Designing an antibody Fv against a GIY-YIG domain protein

The target was a GIY-YIG domain-containing protein from Clostridiaceae, possibly just one domain of it. The site was a stretch of helices and short loops, mixing hydrophobic and basic side chains.

Target sequence: MDKKLSRKEMIAQYKEAKLDMGVYRIKNVKTGKYLLGSTTDIKNIYNKFEFGAQTSTPGVFPRKLAADITEYGFDNFSIEVLELLDVKPEMTKSEIDEELKLLEDIWRDKLGKGNEY

Starting binder: VH: EVQLQESGPSLVKPSQTLSLTCSVTGDFMFFVEWSWIRKFPGNKLEYMGYIDESGSTHYHPSLKSRISITRDTSKNQHYLQLSSVTTEDTATYYCANYLGEYWGEGTLVTVSA VL: DIVLTQSPATLSVTPGDSVSLSCRASQSVDSYLHWYQQKSHESPRLLIKYAKTLASGIPSRFSGSGSGTDFTLSINSVETEDFGMYFCQQSDTDSDTFGGGTKLEIK

Structure prediction before any mutation:
Amino acid sequence: MDKKLSRKEMIAQYKEAKLDMGVYRIKNVKTGKYLLGSTTDIKNIYNKFEFGAQTSTPGVFPRKLAADITEYGFDNFSIEVLELLDVKPEMTKSEIDEELKLLEDIWRDKLGKGNEY
Amino acid sequence: EVQLQESGPSLVKPSQTLSLTCSVTGDFMFFVEWSWIRKFPGNKLEYMGYIDESGSTHYHPSLKSRISITRDTSKNQHYLQLSSVTTEDTATYYCANYLGEYWGEGTLVTVSA
Amino acid sequence: DIVLTQSPATLSVTPGDSVSLSCRASQSVDSYLHWYQQKSHESPRLLIKYAKTLASGIPSRFSGSGSGTDFTLSINSVETEDFGMYFCQQSDTDSDTFGGGTKLEIK
């Protein structure tokens, strides 16, 4: 993290760190209820879900979702990417976080709160 | 695999602040809520509080004026501070995730003059 | 603040007996009630989550029932490794609480 990278290393790291960022939901396919979120690393959300399923550990998720996962099982949940953030190279980390929160709020308004955990 | 380990002093004098660290190894990045629990002599458990995914804290009402739970995600550590301790704070202190799927080994803290 | 009252405080049994442990809440906690076992010199172990769901790796002789204010942990045919403390814990509010515990001991 504190290591100073060469120009070549920075370019290679940028190309490999092609992270999909955006708004997602984790949805109970039997009930239609979901957890809405945003992230700078959509791959990590899938990895987290896989870890929880493989180890039977719903406690990796917030209390509301963990309760429902315990009742219905991981097999009855899906991860949906609702929108990817168009990340530009000049955006700062703070700007990215602000845009993700804005996108999440827009989706929360669009979907309504009736089924949100 | 996730492992939790409490660390800190085993002896604290009355009126001092008890400070404990929970170090998390393994697949720690997937867990969002961390709790502190203590076990008194006489086999009584007390849920002291937790820090949620947003960083908001939730404390037992009897401890609210004396307790602080914080975290440093870059170090994979969570912290407990309990101020103005008395001998009645002598207990084994545990950290755990929300559902108690993973617990630390616990650390005995004795408050004695 | 939700008070959880466990009874009996101590239960003396012979291996092979079937037993039930009670946990009563001062107000409804819906199904947000969990059971833990703690043996001497060990950390607590999750047995039952959300009143009735067996935790991973827990033998089927353990079961949980109840909702609202009255909850029961049942052990069908107690084995020697089952002796120790049993605690209920609620997570329905922001201020989680534990019951006072039941000691399961050999008669």

Numbering runs sequentially along each chain. Binder residues are marked VH or VL, and unmarked ones belong to the target. All structures and binding changes here were computed, and none was observed experimentally.

At the start, VH Phe30 and VH Phe31 lay against Phe51 and Val60, while VL Tyr50 covered Ala66, Ala67 and Thr70. Arg63 formed salt bridges with VH Glu33 and VL Asp96. This design served as the current lead, against which a script's mutations were judged until one variant replaced it.

Trial 1 put glycine in place of VH Tyr98 and serine in place of VH Tyr102. The predicted effect on binding was a reduction. VH Tyr98 had packed against Arg63, and VH Tyr102 had grazed Phe51 and Thr57. The variant could not be placed reliably, perhaps because such small residues cannot replace the surface of aromatic rings.

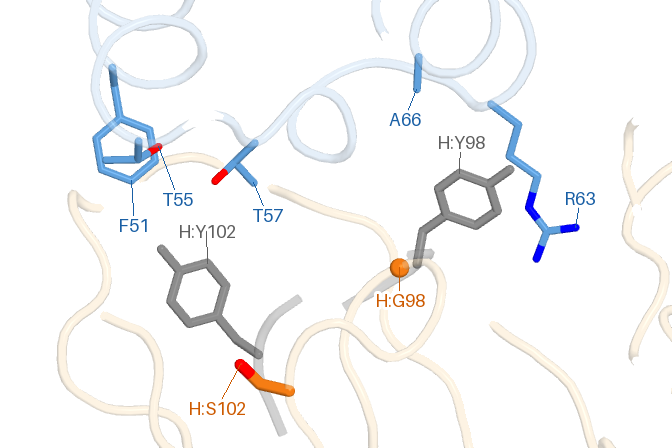
Glycine at VH 98 and serine at VH 102 near Phe51, Thr57 and Arg63, with old side chains gray, new ones orange and target residues blue. In every panel, a dashed line is a polar contact in that particular model; a bond that most other predictions lack is treated as absent in the text.

Trial 2 put leucine in place of VH Phe31 and arginine in place of VL Ser91. Compared with the current lead, it showed a large loss of predicted affinity. No dependable pose emerged. The mutations removed a ring lying on Phe51, Thr57, Gly59 and Val60 and added positive charge near Arg63, where repulsion was plausible.

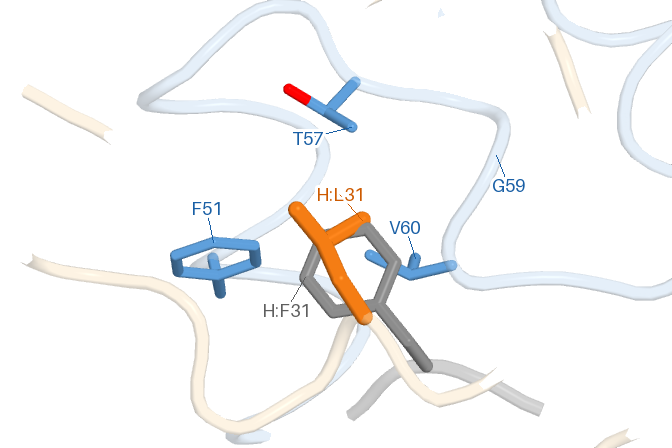
Leucine in place of VH Phe31, with Phe51, Thr57, Gly59 and Val60.

With isoleucine in place of VH Met29 and tyrosine in place of VH Val32, trial 3 was predicted to bind much more tightly. The valine had only brushed the target, whereas the tyrosine packed on Phe61 and Pro62, and VL Ser91 gained a backbone hydrogen bond with Arg63. VH 29 remained peripheral. The new packing may have helped, though neither mutation was tested alone. Both were carried forward.

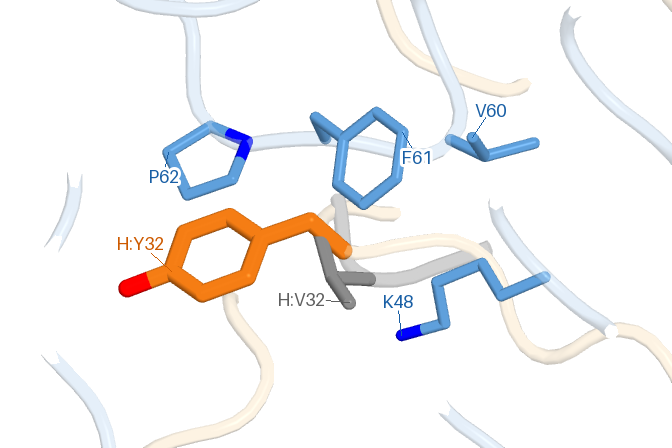
Tyrosine in place of VH Val32, with Lys48, Val60, Phe61 and Pro62.

Trial 4 put asparagine in place of VH Phe31 and tyrosine in place of VL Asp92. The modelled interaction lost much of its strength. Packing by VH 31 on Phe51, Thr57 and Val60 gave way to glancing contact, and VH Tyr32 slipped from Phe61 and Pro62 to Val60. VL 92 made no lasting contact in either form, so the disturbed VH loop seemed the likelier cause.

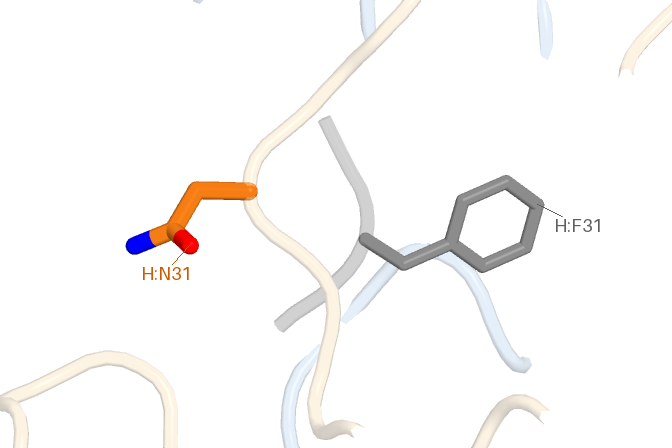
Asparagine in place of VH Phe31, with the old binder laid onto the new pose and no target residue close enough to draw.

In trial 5, with valine in place of VL Tyr32 and tryptophan in place of VL Lys49, the predicted hold on the target was far weaker. The valine did not reach Ala67 as the tyrosine had. The tryptophan packed on Pro58 and Thr70 but gave up the lysine's hydrogen bond to the Ser56 backbone. VH Tyr32 again left Phe61 and Pro62.

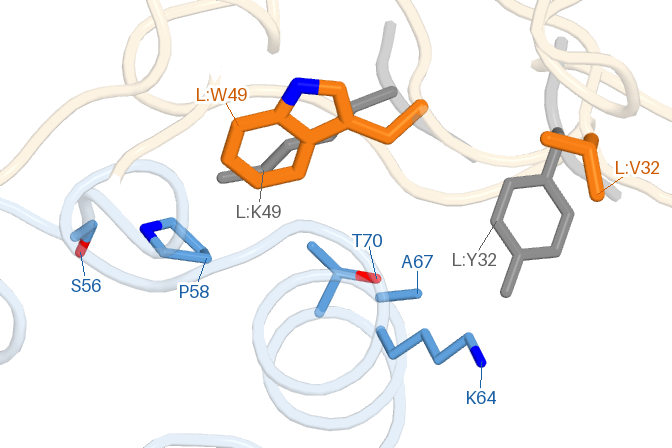
Tryptophan at VL 49 and valine at VL 32, with Ser56, Pro58, Ala67 and Thr70.

Trial 6 put glycine in place of VH Phe28, arginine in place of VL Ser56, and tyrosines in place of VL Asp92 and VL Asp96. Predicted binding was up. The long arginine reached the Thr55 backbone with a hydrogen bond, while VH 28 stayed out of steady contact. Around Arg63, VL Tyr96 traded a salt bridge for packing, VL Tyr92 made a backbone hydrogen bond, and VL Asp94 took up the charge pairing. Aromatic rings suit arginine's flat, charged end, but credit could not be divided. This variant became the current lead.

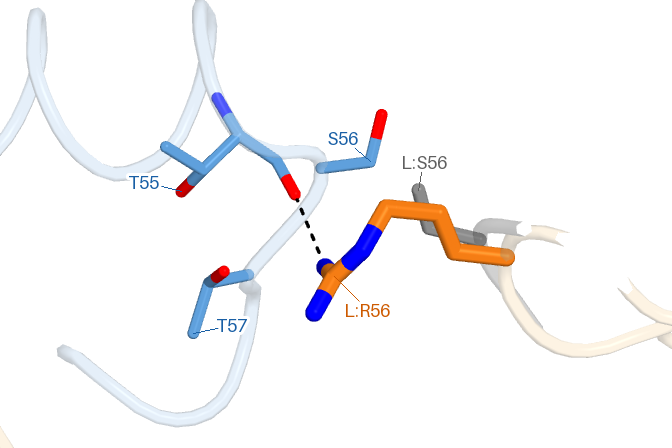
Arginine in place of VL Ser56, with the target's Thr55, Ser56 and Thr57.

Trial 7 put aspartate in place of VH Tyr50, serine in place of VH Glu101, glycine in place of VL Tyr50 and asparagine in place of VL Asp94. The computed effect was a sharp reduction in binding. The pose shifted. VH Asp50 gained a salt bridge to Arg63, VL Asn94 kept only a hydrogen bond there, and VH Ser101 lost the packing on Thr57. Glycine surrendered the tyrosine's backbone hydrogen bonds and its cover of Ala66, Ala67 and Thr70, probably a costly loss.

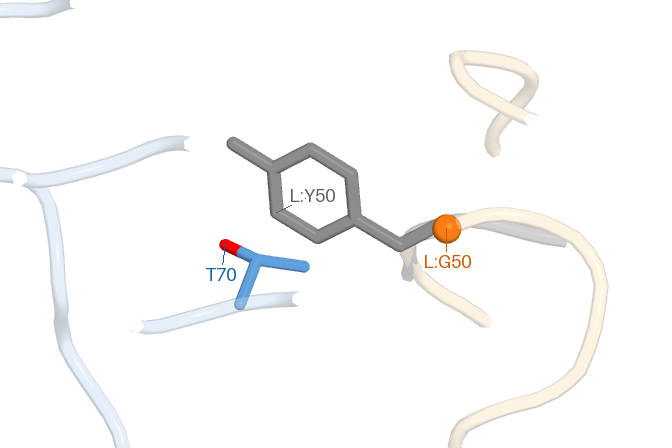
Glycine in place of VL Tyr50 near Thr70, with the old binder laid onto the new pose.

Carrying tryptophan in place of VH Tyr32 and leucine in place of VL Tyr96, trial 8 showed a steep drop in predicted affinity. The tyrosine at VH 32 had packed on Phe61 and Pro62 and bonded backbone to backbone with Gly59. Tryptophan, perhaps too bulky, merely skimmed Lys48. The leucine lost Arg63, and VL Tyr32 also let go of Arg63 and Ala67.

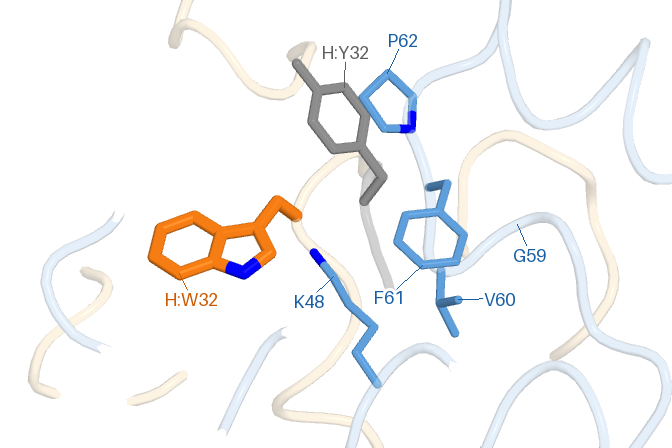
Tryptophan in place of VH Tyr32, with Lys48, Gly59, Phe61 and Pro62.

With valine in place of VH Tyr32 and asparagine in place of VL Ser31, trial 9 was expected to bind about as tightly as the current lead. Valine kept Pro62 but lost Phe61 and Gly59, while VH Phe30 and VH Phe31 found contacts that may have compensated. VL 31 stayed off the interface. The ring at VH 32 thus looked dispensable in this background, though the current lead was retained.

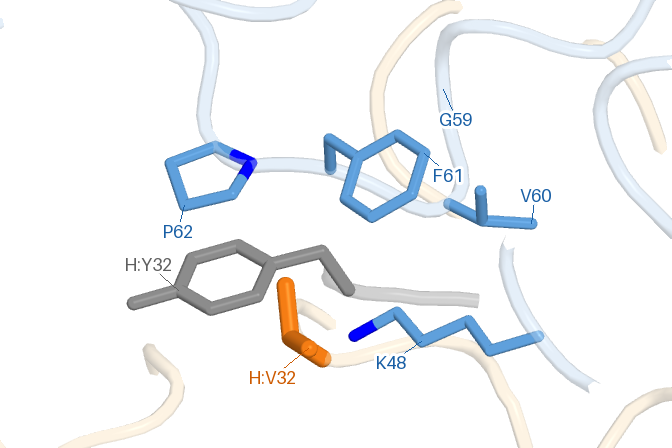
Valine in place of VH Tyr32, with Gly59, Val60, Phe61 and Pro62.

Trial 10 put asparagine in place of VH Phe31 and valine in place of VH Tyr32. The modelled interaction gained strength, and both mutations were kept. The phenylalanine had by then been packing only on Phe51, and asparagine exchanged that for a backbone hydrogen bond with Lys48. Valine settled on Val60, and VH Glu53 packed on Pro62. The same asparagine had been part of a poor variant in trial 4, so its value probably depended on the smaller neighbor or the intervening mutations.

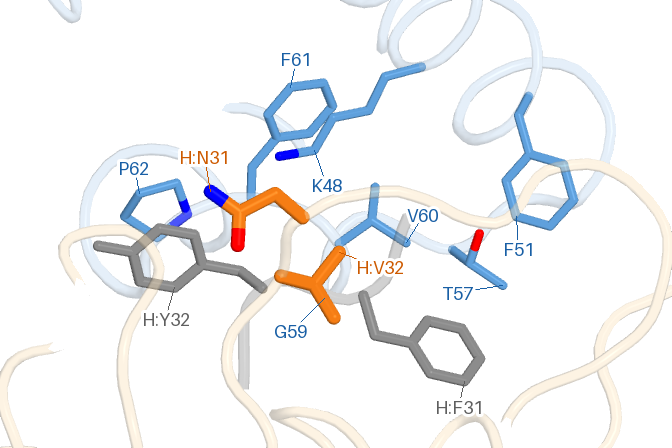
Asparagine at VH 31 and valine at VH 32, with Lys48, Phe51, Val60 and Pro62.

Trial 11 put tyrosine in place of VH Asp27, aspartate in place of VH Phe30, leucine in place of VH Val32 and serine in place of VH Glu101. The predicted hold was much weaker, with no trustworthy pose. VH Phe30 had spanned Asn44, Asn47, Lys48 and Phe51, a surface that a short, charged residue would cover poorly. VH Glu101 had bonded to the Gly59 backbone, so several losses could have contributed.

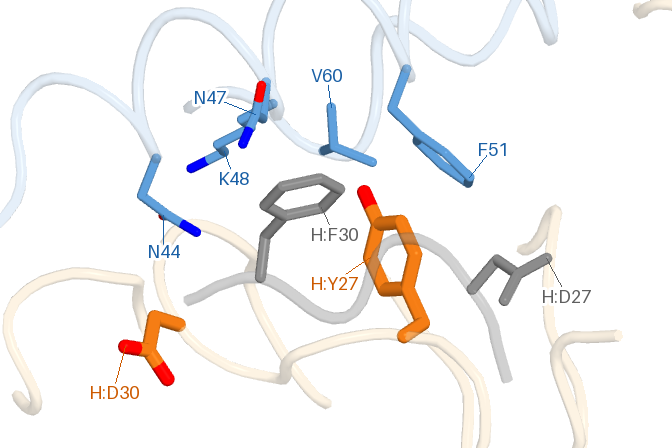
Aspartate at VH 30 and tyrosine at VH 27, laid onto the earlier pose beside Asn44, Asn47, Lys48 and Phe51.

For trial 12, with lysine in place of VH Tyr98 and leucine in place of VL Thr93, computed binding was down sharply. The pose was unresolved. The tyrosine had packed on Gly59 and Arg63, which the threonine only grazed. Lysine removed a ring and would have brought like charges together.

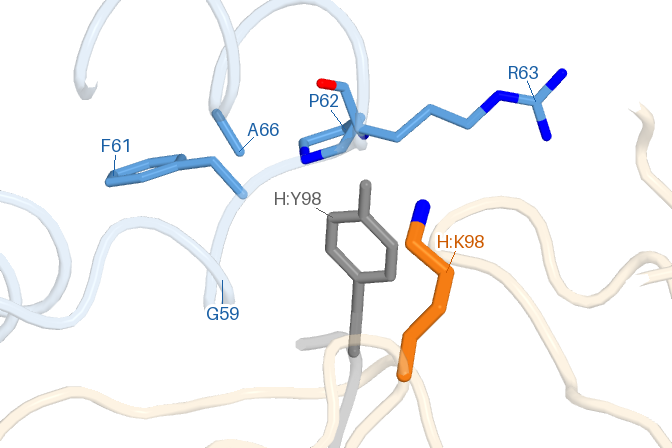
Lysine in place of VH Tyr98, laid onto the earlier pose beside Gly59 and Arg63.

Trial 13 put tryptophan in place of VL Tyr32 and aspartate in place of VL Tyr96. The predicted effect was a large reduction in binding. Tryptophan kept the packing on Arg63, Lys64 and Ala67, and both VL Asp96 and VH Glu33 formed salt bridges with Arg63. However, VL Tyr50 lost its bond to the Arg63 backbone and VH Tyr98 left Gly59. Extra charge pairing apparently did not repay these losses and that of the VL 96 ring.

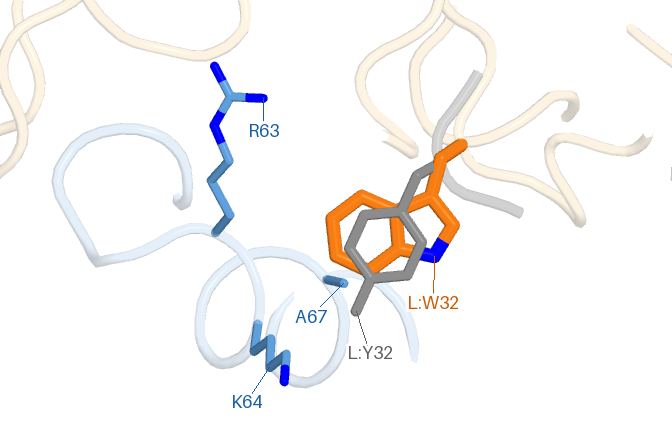
Tryptophan in place of VL Tyr32, with Arg63, Lys64 and Ala67.

With valine in place of VH Glu101 and tryptophan in place of VL Tyr96, trial 14 showed a severe loss of predicted affinity. No reliable complex was obtained. Valine's side chain could not reproduce the glutamate's hydrogen bond to the Gly59 backbone, and tryptophan may have crowded Arg63.

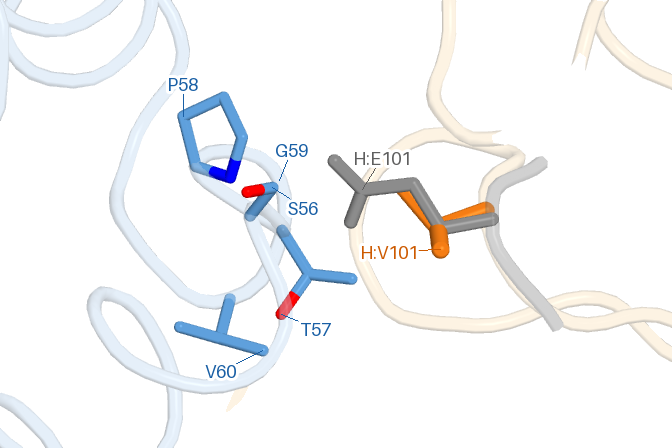
Valine in place of VH Glu101, laid onto the earlier pose beside Thr57, Pro58 and Gly59.

Given threonine in place of VH Ile29 and histidine in place of VH Tyr102, trial 15 was predicted to bind far less tightly. Its placement was uncertain. The tyrosine had packed on Phe51 and Thr57, which a smaller, more polar ring might cover less well. The isoleucine had no steady target contact to explain any role.

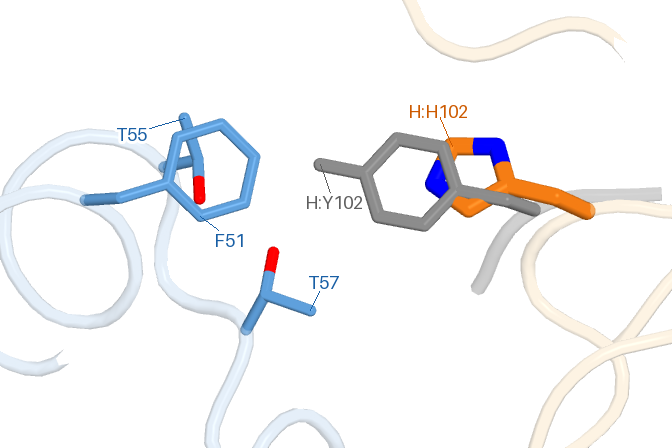
Histidine in place of VH Tyr102, with Phe51, Thr55 and Thr57.

Trial 16 put glutamine in place of VL Tyr92 and lysine in place of VL Tyr96. The modelled interaction lost a great deal of strength and yielded no firm pose. Both tyrosines had engaged Arg63, and lysine plausibly replaced favorable packing with repulsion.

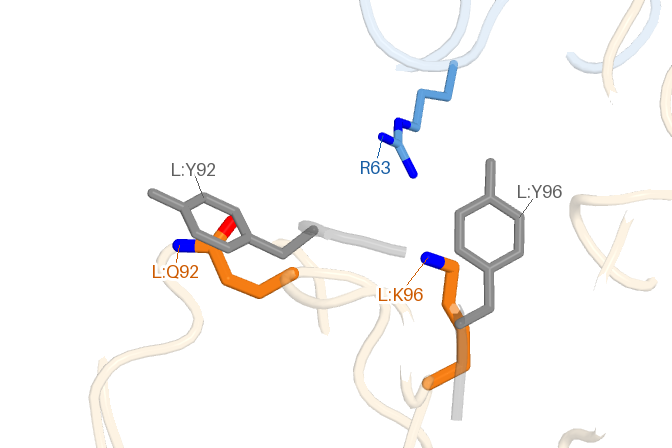
Glutamine at VL 92 and lysine at VL 96, with Arg63.

The best design came from trial 10, with a confidently modelled interface and predicted binding far better than the start. It differed from the starting binder by VH Gly28, VH Ile29, VH Asn31, VL Arg56, VL Tyr92 and VL Tyr96.

Final binder: VH: EVQLQESGPSLVKPSQTLSLTCSVTGDGIFNVEWSWIRKFPGNKLEYMGYIDESGSTHYHPSLKSRISITRDTSKNQHYLQLSSVTTEDTATYYCANYLGEYWGEGTLVTVSA VL: DIVLTQSPATLSVTPGDSVSLSCRASQSVDSYLHWYQQKSHESPRLLIKYAKTLARGIPSRFSGSGSGTDFTLSINSVETEDFGMYFCQQSYTDSYTFGGGTKLEIK

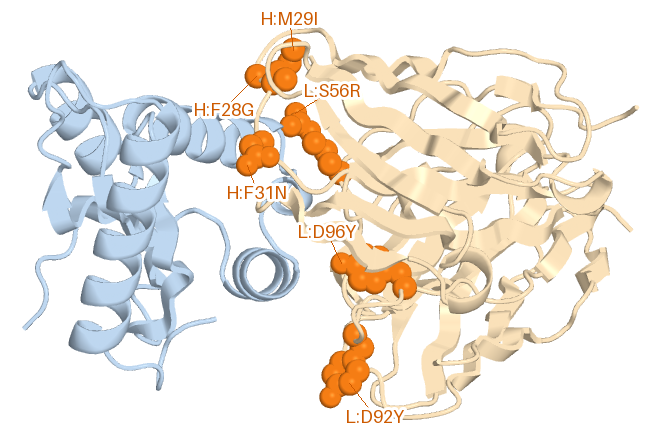
The final complex, with the target pale blue, the binder pale orange and side chains that differ from the start as orange spheres.

Because mutations always came in groups, the preferences at single positions remain inferences. The predictions favored surrounding Arg63 with tyrosines, notably VH 98 and VL 96, together with an acidic partner at VL 94 and backbone hydrogen bonds. They also favored aromatic cover on either side: VH Phe30 and VH Tyr102 on Phe51, and VL Tyr32 and VL Tyr50 around Ala67. Polar side chains suited the exposed backbone, with VH Glu101 at Gly59 and VL Arg56 at Thr55, and VH Asn31 did well beside a compact VH Val32.

The predictions argued against adding positive charge beside Arg63, trading its aromatic partners for further salt bridges, or shrinking the rings that cover Phe51 and Ala67, with VH 31 the exception. Larger was not safer either, since every variant that introduced tryptophan was predicted to bind far worse.